The starting design was a 70-residue minibinder set against a MaoC-like domain-containing protein from Alteromonadales.

Target sequence: MYTLGKTFRELTIGEQAGHSKTIAETDVYNFAGITGDFNPVHVDEVFAHSFGLQGRIAHAGIAPAMIAPVIGMKLPGVGSMVLSMEIGFHAPIYIGDTIFAKAEVSAKFADTRQVELTLSWHNQRGELVSDGKAVVLPPKAASKKRLAERLRSLDNTETAQEPRV

Starting binder sequence: GLTLDDIRALFDLYKRVQAASGDEDLSEEEIEDDFIEYAKDYADAHFPPGSPEAVRLIQLAREFLALRSQ

A model of the two together, with the target as the first chain:
Amino acid sequence: MYTLGKTFRELTIGEQAGHSKTIAETDVYNFAGITGDFNPVHVDEVFAHSFGLQGRIAHAGIAPAMIAPVIGMKLPGVGSMVLSMEIGFHAPIYIGDTIFAKAEVSAKFADTRQVELTLSWHNQRGELVSDGKAVVLPPKAASKKRLAERLRSLDNTETAQEPRV
Amino acid sequence: GLTLDDIRALFDLYKRVQAASGDEDLSEEEIEDDFIEYAKDYADAHFPPGSPEAVRLIQLAREFLALRSQ
């Protein structure tokens, strides 16, 4: 059973959450397959070296893909919606790099119920690979209350005398 | 000071924000609870915590909802 994330009221400026992953060759090829982006810098090692890179690089889209689970599963969590995202790209991600993605609550806008997250991605050498911001809508307290009530109802029906179909 | 007309304006703002935030369908009871949550967050942003203004805003929001349900 899923628990909804933090509401606007529950979020505190300065809160952080993160996710890390070593970027494998299969991740890059799967992303190429999903997007159709077979630019040779991603899939052709000889071309990448000839272009002046240290090898094949991951798609820039890996950065937002890595932060999506942070927002959607951790901060604010399940039930969050991303309204906008701005990302700057400062260094390539090489196959084999471990990327540490982090979100931090940087502002809260009560009039619109929106929350701003500051985003950063560092590699295993401590280099800032990307940074950015996201504006998100946290889950509503009413939605959390509704889900909690439904979960309690399902537990009570497991102990009720009448069978469930 | 704050009046019921101010709360009506706040409720109108809440309704616009709710409409812009997606297609969640809330029951009337859920809307009332959600509006009180919105009003608390609004008060926290615009008044010191526990101030007379913050307390009155919430009191008026509850009064507005009671009148609205008649």

The binder faced the target mainly with helix 2, where E30, D33 and D34 formed salt bridges with target R146, K145 and R113, respectively, and D41 and D44 paired with target R9. Binder Y38 and Y42 lay against target D111, E37 against target A141, and V17, in helix 1, against target T112 and R113. From the intervening loop, E24 and D25 hydrogen-bonded to target S143 and R146.

All structures and binding outcomes described here were computed, not measured. Each trial made replacements in the best binder so far, called the template, and was compared with it.

## Trial 1: V17A+E37R

V17A+E37R was predicted to impair binding severely. No reliable pose emerged. Alanine offers less surface to target T112 and R113 than valine did, while arginine, beside target A141, probably brought positive charge into an already basic region. Either could have been responsible.

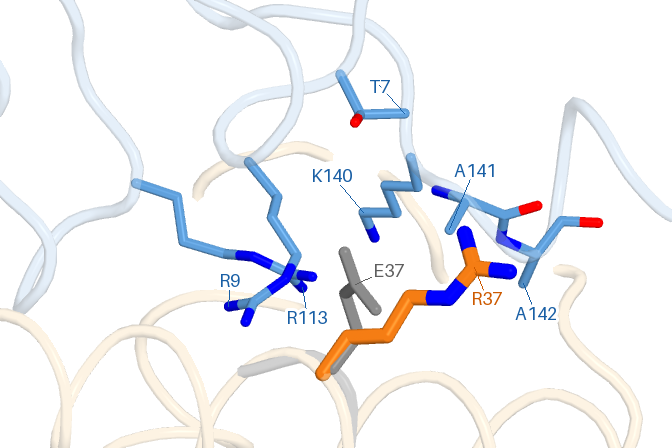
E37R near target R113, K140 and A141, with the variant overlaid on the earlier pose (old side chain gray, new orange, target residues blue). In every panel, a dashed line is a polar contact in that particular model; the text counts only contacts that most of the models share.

## Trial 2: E30W+D44L

The predicted effect of E30W+D44L was negative, and the binder could not be placed with confidence. These helix 2 acids had paired with target R146 and R9, respectively, and uncharged side chains cannot supply that attraction.

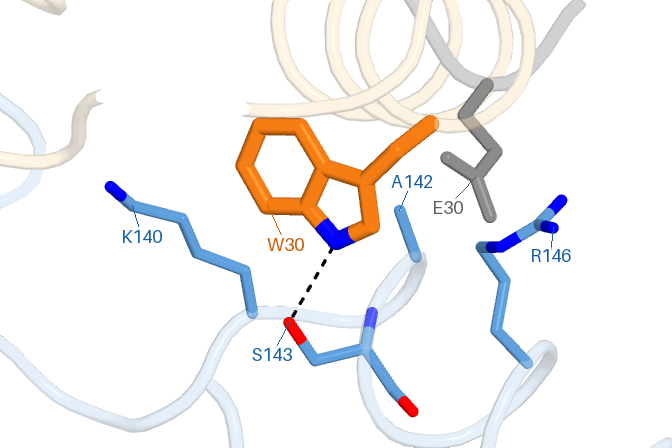
E30W with target K140, A142, S143 and R146.

## Trial 3: Y38A+Y42F

Y38A+Y42F was also predicted to impair binding, leaving the pose uncertain. Binder Y38 had hydrogen-bonded to the backbone of target D111 and rested against D111 and R113, roles that alanine is too small to fill. Phenylalanine at 42 retained the ring but lacked the hydroxyl.

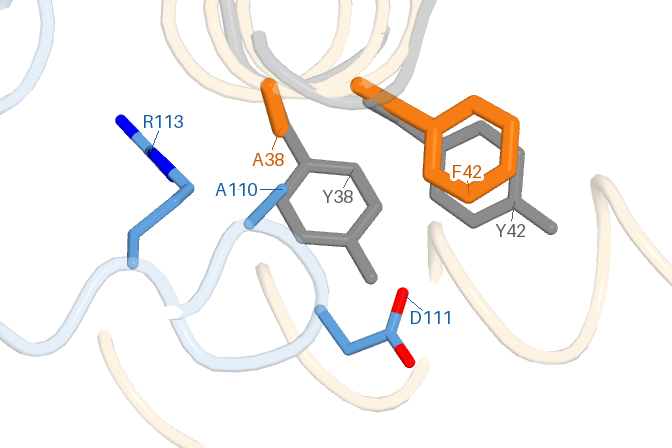
Y38A+Y42F with target A110, D111 and R113.

## Trial 4: S21Y+K40L

S21Y+K40L was predicted to improve binding and became the template. In helix 1, serine had only grazed the target, whereas tyrosine reached target L137 and K140 and hydrogen-bonded to the backbone of P138. In helix 2, L40 made a backbone hydrogen bond to target R9, and removing the lysine may have eased repulsion. Binder D25 lost its bond to target R146.

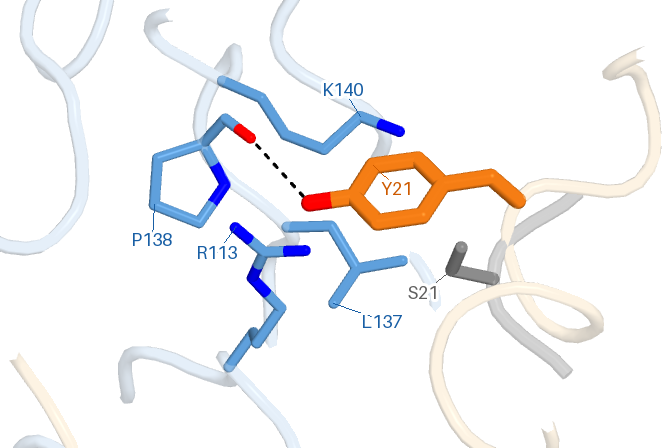
S21Y with target R113, L137, P138 and K140.

## Trial 5: Y21H+D34E

For Y21H+D34E, the predicted effect was strongly negative, with no dependable pose. Histidine has less reach than the tyrosine that covered target L137. Binder D34 had bridged target R113 and K140 while fitting against A142, and glutamate, although equally charged, may have been too long there.

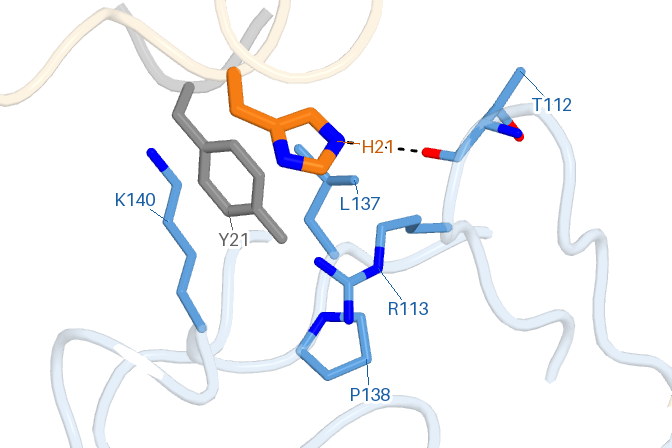
Y21H with target T112, R113, L137, P138 and K140.

## Trial 6: I7V+L26W

The predicted effect of I7V+L26W was positive, and both replacements were carried forward. Loop residue L26 had scarcely reached the target, but the broad tryptophan ring lay against target K140, A142 and R146. Position 7, in helix 1, made no persistent contact before or after, so tryptophan was the likelier contributor, though it was not tested alone.

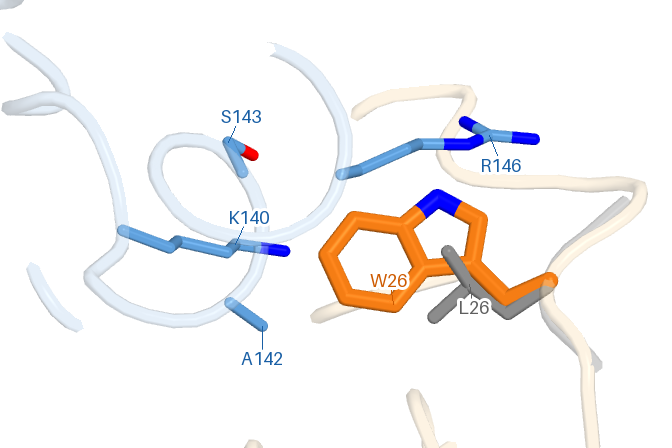
L26W with target K140, A142, S143 and R146.

## Trial 7: Y38E+Y42F

Y38E+Y42F was predicted to impair binding greatly, and no trustworthy pose was found. Glutamate replaced the ring lying on target D111 and R113 with a charge that D111 could repel. The outcome resembled that of trial 3, but both included Y42F, so neither isolated position 38.

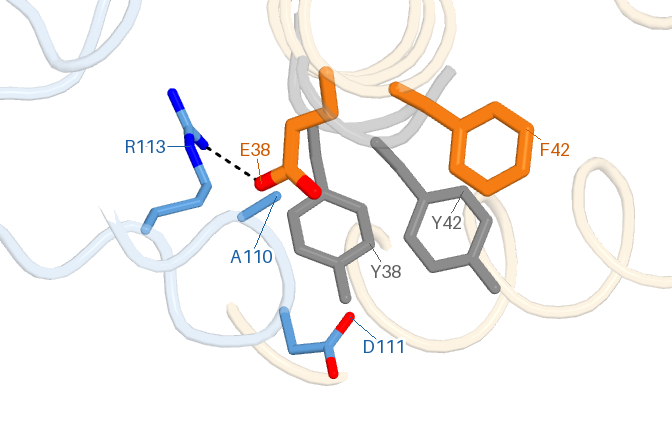
Y38E+Y42F with target A110, D111 and R113.

## Trial 8: Y21Q+D44Y

Y21Q+D44Y had a negative predicted effect. Glutamine still touched target L137 and added hydrogen bonds to K140 and the T112 backbone, while Y44 lay against target R9 without the former salt bridge. Binder E37 gained a bridge to target R9, but binder D34 lost its bridge to target K140. The new contacts apparently did not repay the losses.

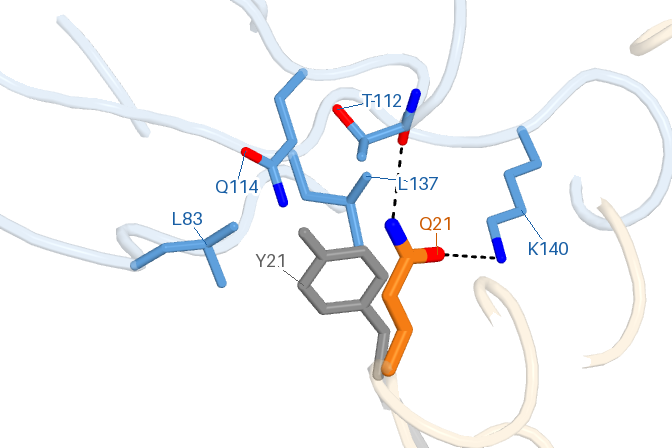
Y21Q with target L83, T112, Q114, L137 and K140.

## Trial 9: E29M+D34E

E29M+D34E was predicted to impair binding sharply, with the placement unresolved. Methionine could not keep the salt bridge from binder E29, in helix 2, to target K145. Glutamate again lengthened the side chain between target R113 and K140, adding to the suspicion that space there was tight.

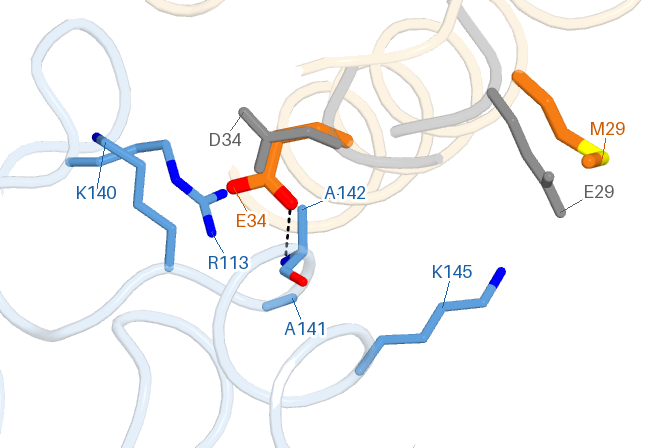
E29M+D34E with target R113, K140, A141, A142 and K145.

## Trial 10: E24F+D34S

The predicted effect of E24F+D34S was strongly negative. Serine surrendered the salt bridges to target R113 and K140 and barely reached either residue. In the loop, F24 only brushed target R146, where glutamate had no lasting contact. A new bridge from binder E30 to target R150 did not compensate, suggesting that position 34 needed its charge.

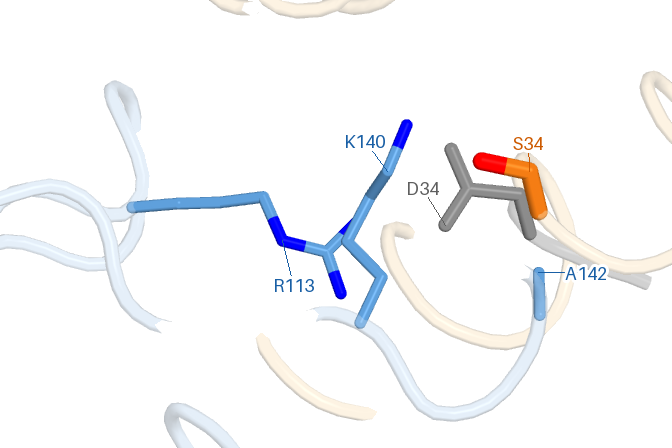
D34S with target R113, K140 and A142.

## Trial 11: E30Q+D34E

E30Q+D34E was likewise predicted to impair binding severely and gave no credible pose. Glutamine removed a charge lying close to target E149, but also one that paired with target R146. D34E had now accompanied large predicted losses with different partners, making it the likely common cause.

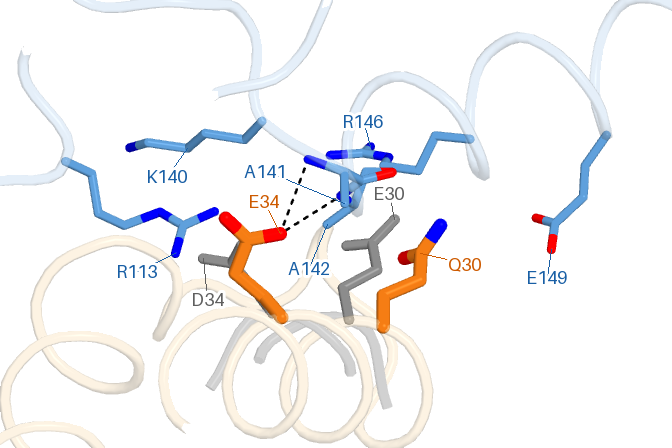
E30Q+D34E with target R113, K140, A141, A142, R146 and E149.

## Trial 12: E30Y+E37M

With E30Y+E37M, the predicted effect was negative. Y30 hydrogen-bonded to target K140 and S143 and covered A142 and R146, but lacked the R146 salt bridge. It may also have displaced binder W26, which lost contact with target K140 and A142. M37 stayed against target A141 but gave up glutamate's bonds to R113 and the A141 backbone.

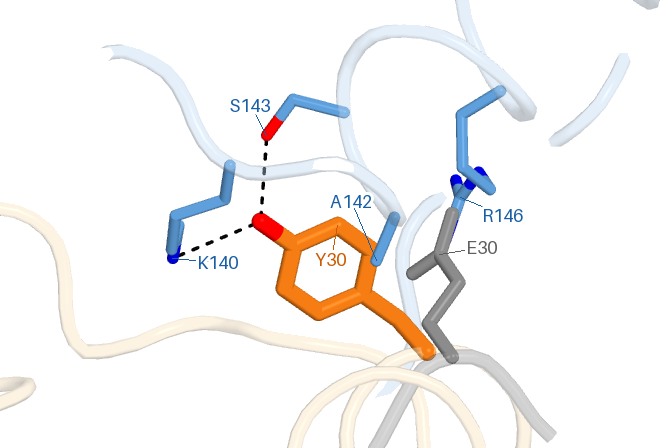
E30Y with target K140, A142, S143 and R146.

## Trial 13: Y21E+D41E

Y21E+D41E was predicted to leave binding essentially unchanged, and the template was retained. E21 kept contact with target L137 and paired with K140. E41 still lay against target F8 but exchanged a salt bridge with R9 for one with R113. Binder D23 lost its pairing with target K140, and binder Y42 and H46 their contacts with target D111, so gains and losses may have cancelled.

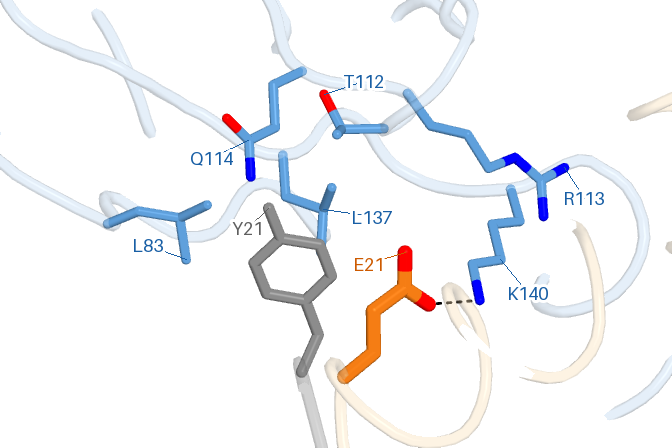
Y21E with target L83, T112, R113, Q114, L137 and K140.

## Trial 14: D41R+H46R

D41R+H46R was predicted to impair binding greatly, and the pose became unreliable. Reversing the charge at 41 probably turned attraction to target R9 into repulsion. The second replacement removed the helix 2 histidine that had hydrogen-bonded to target D111.

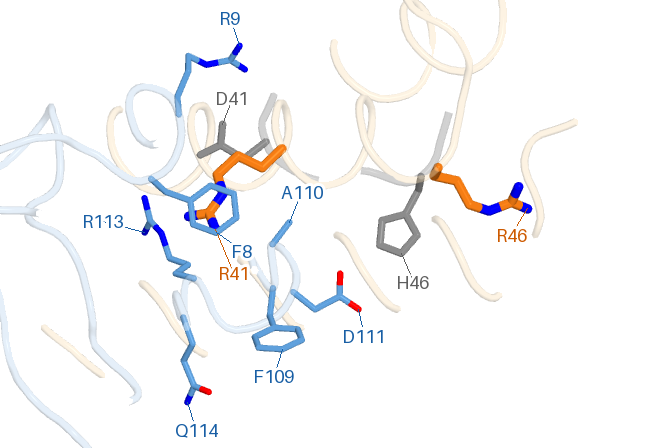
D41R+H46R near target F8, R9, D111 and R113, with the variant overlaid on the earlier pose.

## Trial 15: L40Y+Y42R

The predicted effect of L40Y+Y42R was strongly negative. Yet Y40 lay against target R9, which leucine had hardly touched, and R42 contacted target A110 and formed a salt bridge with D111, where tyrosine had simply packed. Binder H46 lost its hydrogen bond to target D111, but the contacts did not explain so large a decline.

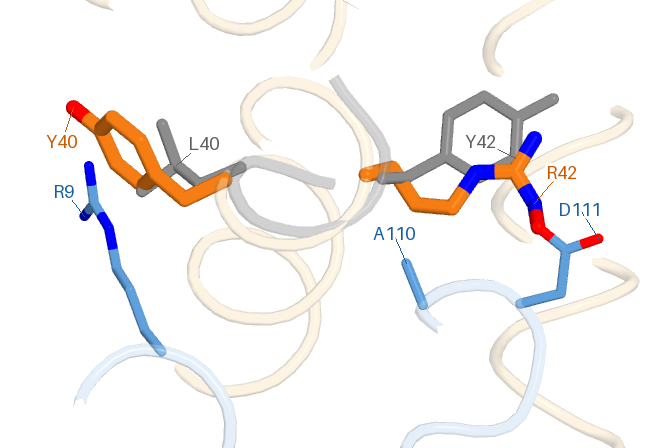
L40Y+Y42R with target R9, A110 and D111.

## Trial 16: L13Q+Q18E

L13Q+Q18E was predicted to improve binding and became the new template. In helix 1, Q18 had only skimmed target K140, whereas glutamate formed salt bridges with both R113 and K140. Binder Y21 also gained a hydrogen bond to the target T112 backbone, although binder E30 no longer packed against target R146. Position 13 remained marginal to target D111, so the added charge was the more plausible cause.

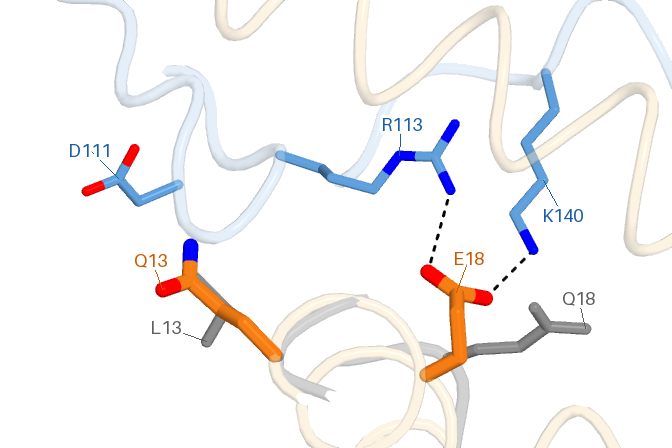
L13Q+Q18E with target D111, R113 and K140.

## Trial 17: W26V+Y42F

W26V+Y42F was predicted to impair binding. The small valine made no sustained contact where tryptophan had covered target K140 and A142, while F42 still rested on target D111. Binder Y21 shifted from target L83 and T112 toward P138 and K140, and binder E18 lost its bridge to target R113. Together with trial 6, this suggested that bulk at 26 was useful.

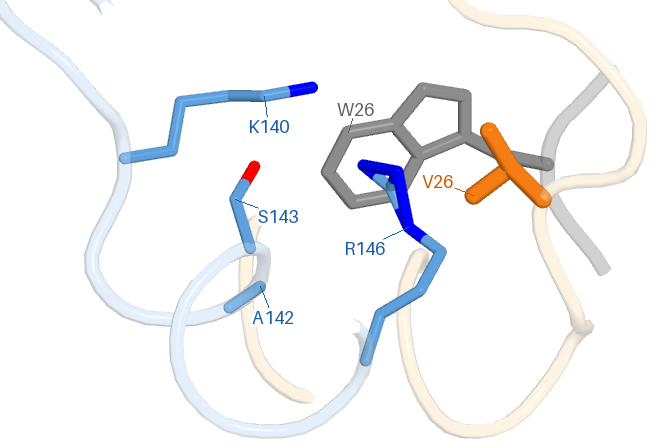
W26V with target K140, A142, S143 and R146.

## Trial 18: E29A+E37A

For E29A+E37A, the predicted effect was negative. Binder E29 had by then only slight contact with target K145. E37, in contrast, had paired with target R113, lain against K140 and A141, and hydrogen-bonded to the A141 backbone. A37 merely brushed R113, so this truncation probably mattered more.

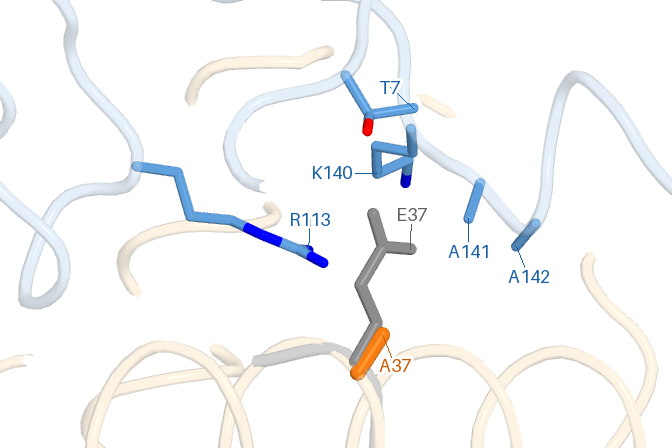
E37A with target T7, R113, K140, A141 and A142.

## Trial 19: E37K+Y38I

E37K+Y38I was predicted to impair binding severely, and no convincing pose remained. Lysine put positive charge where glutamate had met target R113 and K140. Isoleucine lacked both the ring and the hydroxyl with which tyrosine had engaged target D111. Their separate effects could not be distinguished.

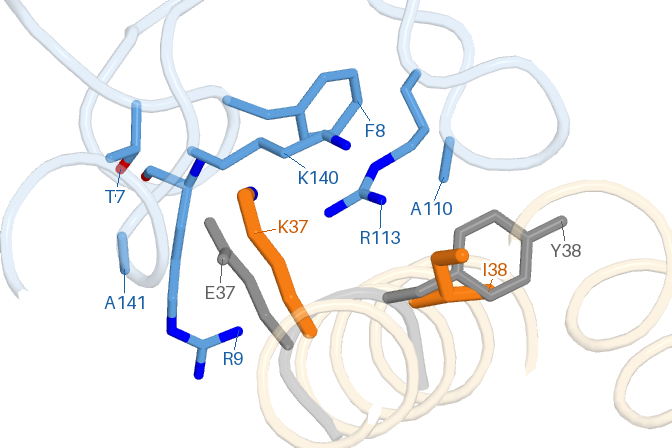
E37K+Y38I near target A110, R113, K140 and A141, with the variant overlaid on the earlier pose.

## The final design and the target's preferences

The best design overall came from trial 16 and carried I7V+L13Q+Q18E+S21Y+L26W+K40L. Its interface was modelled with confidence, and it was predicted to bind far better than the starting design.

Final binder sequence: GLTLDDVRALFDQYKRVEAAYGDEDWSEEEIEDDFIEYALDYADAHFPPGSPEAVRLIQLAREFLALRSQ

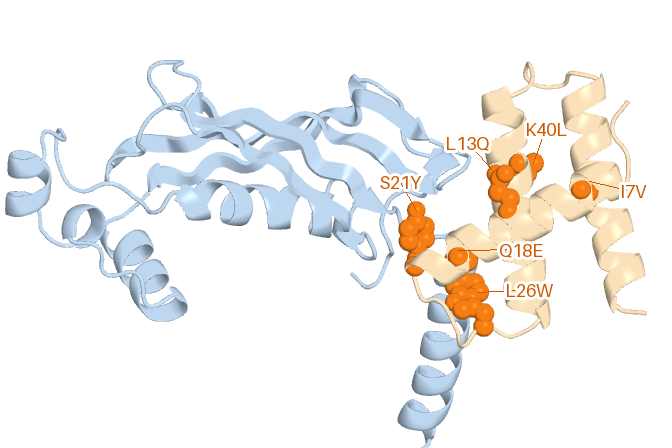
The whole final complex, with the target pale blue, the binder pale orange and side chains that differ from the start as orange spheres.

The predictions favored an acidic binder face matched to the target's basic residues, although paired replacements left individual contributions uncertain. At its center, binder E18, D34 and E37 engaged target R113 and K140, with the short aspartate apparently preferred at 34. Around these, binder E30 and D33 met target R146 and K145, and binder D41 and D44 met target R9.

Aromatic and nonpolar side chains completed the favored interface: binder Y38 and Y42 on target D111, W26 on target K140 and A142, V17 on target T112 and R113, and Y21 on target L83 and L137. Glutamate was also tolerated at 21 when accompanied by D41E.

The predictions argued against positive charge at binder positions 37, 41 and 42, against lengthening or neutralizing D34, and against replacing Y38 or shrinking W26. They also disfavored trading the salt bridges at 30, 37 and 44 for uncharged side chains, even where these made new contacts.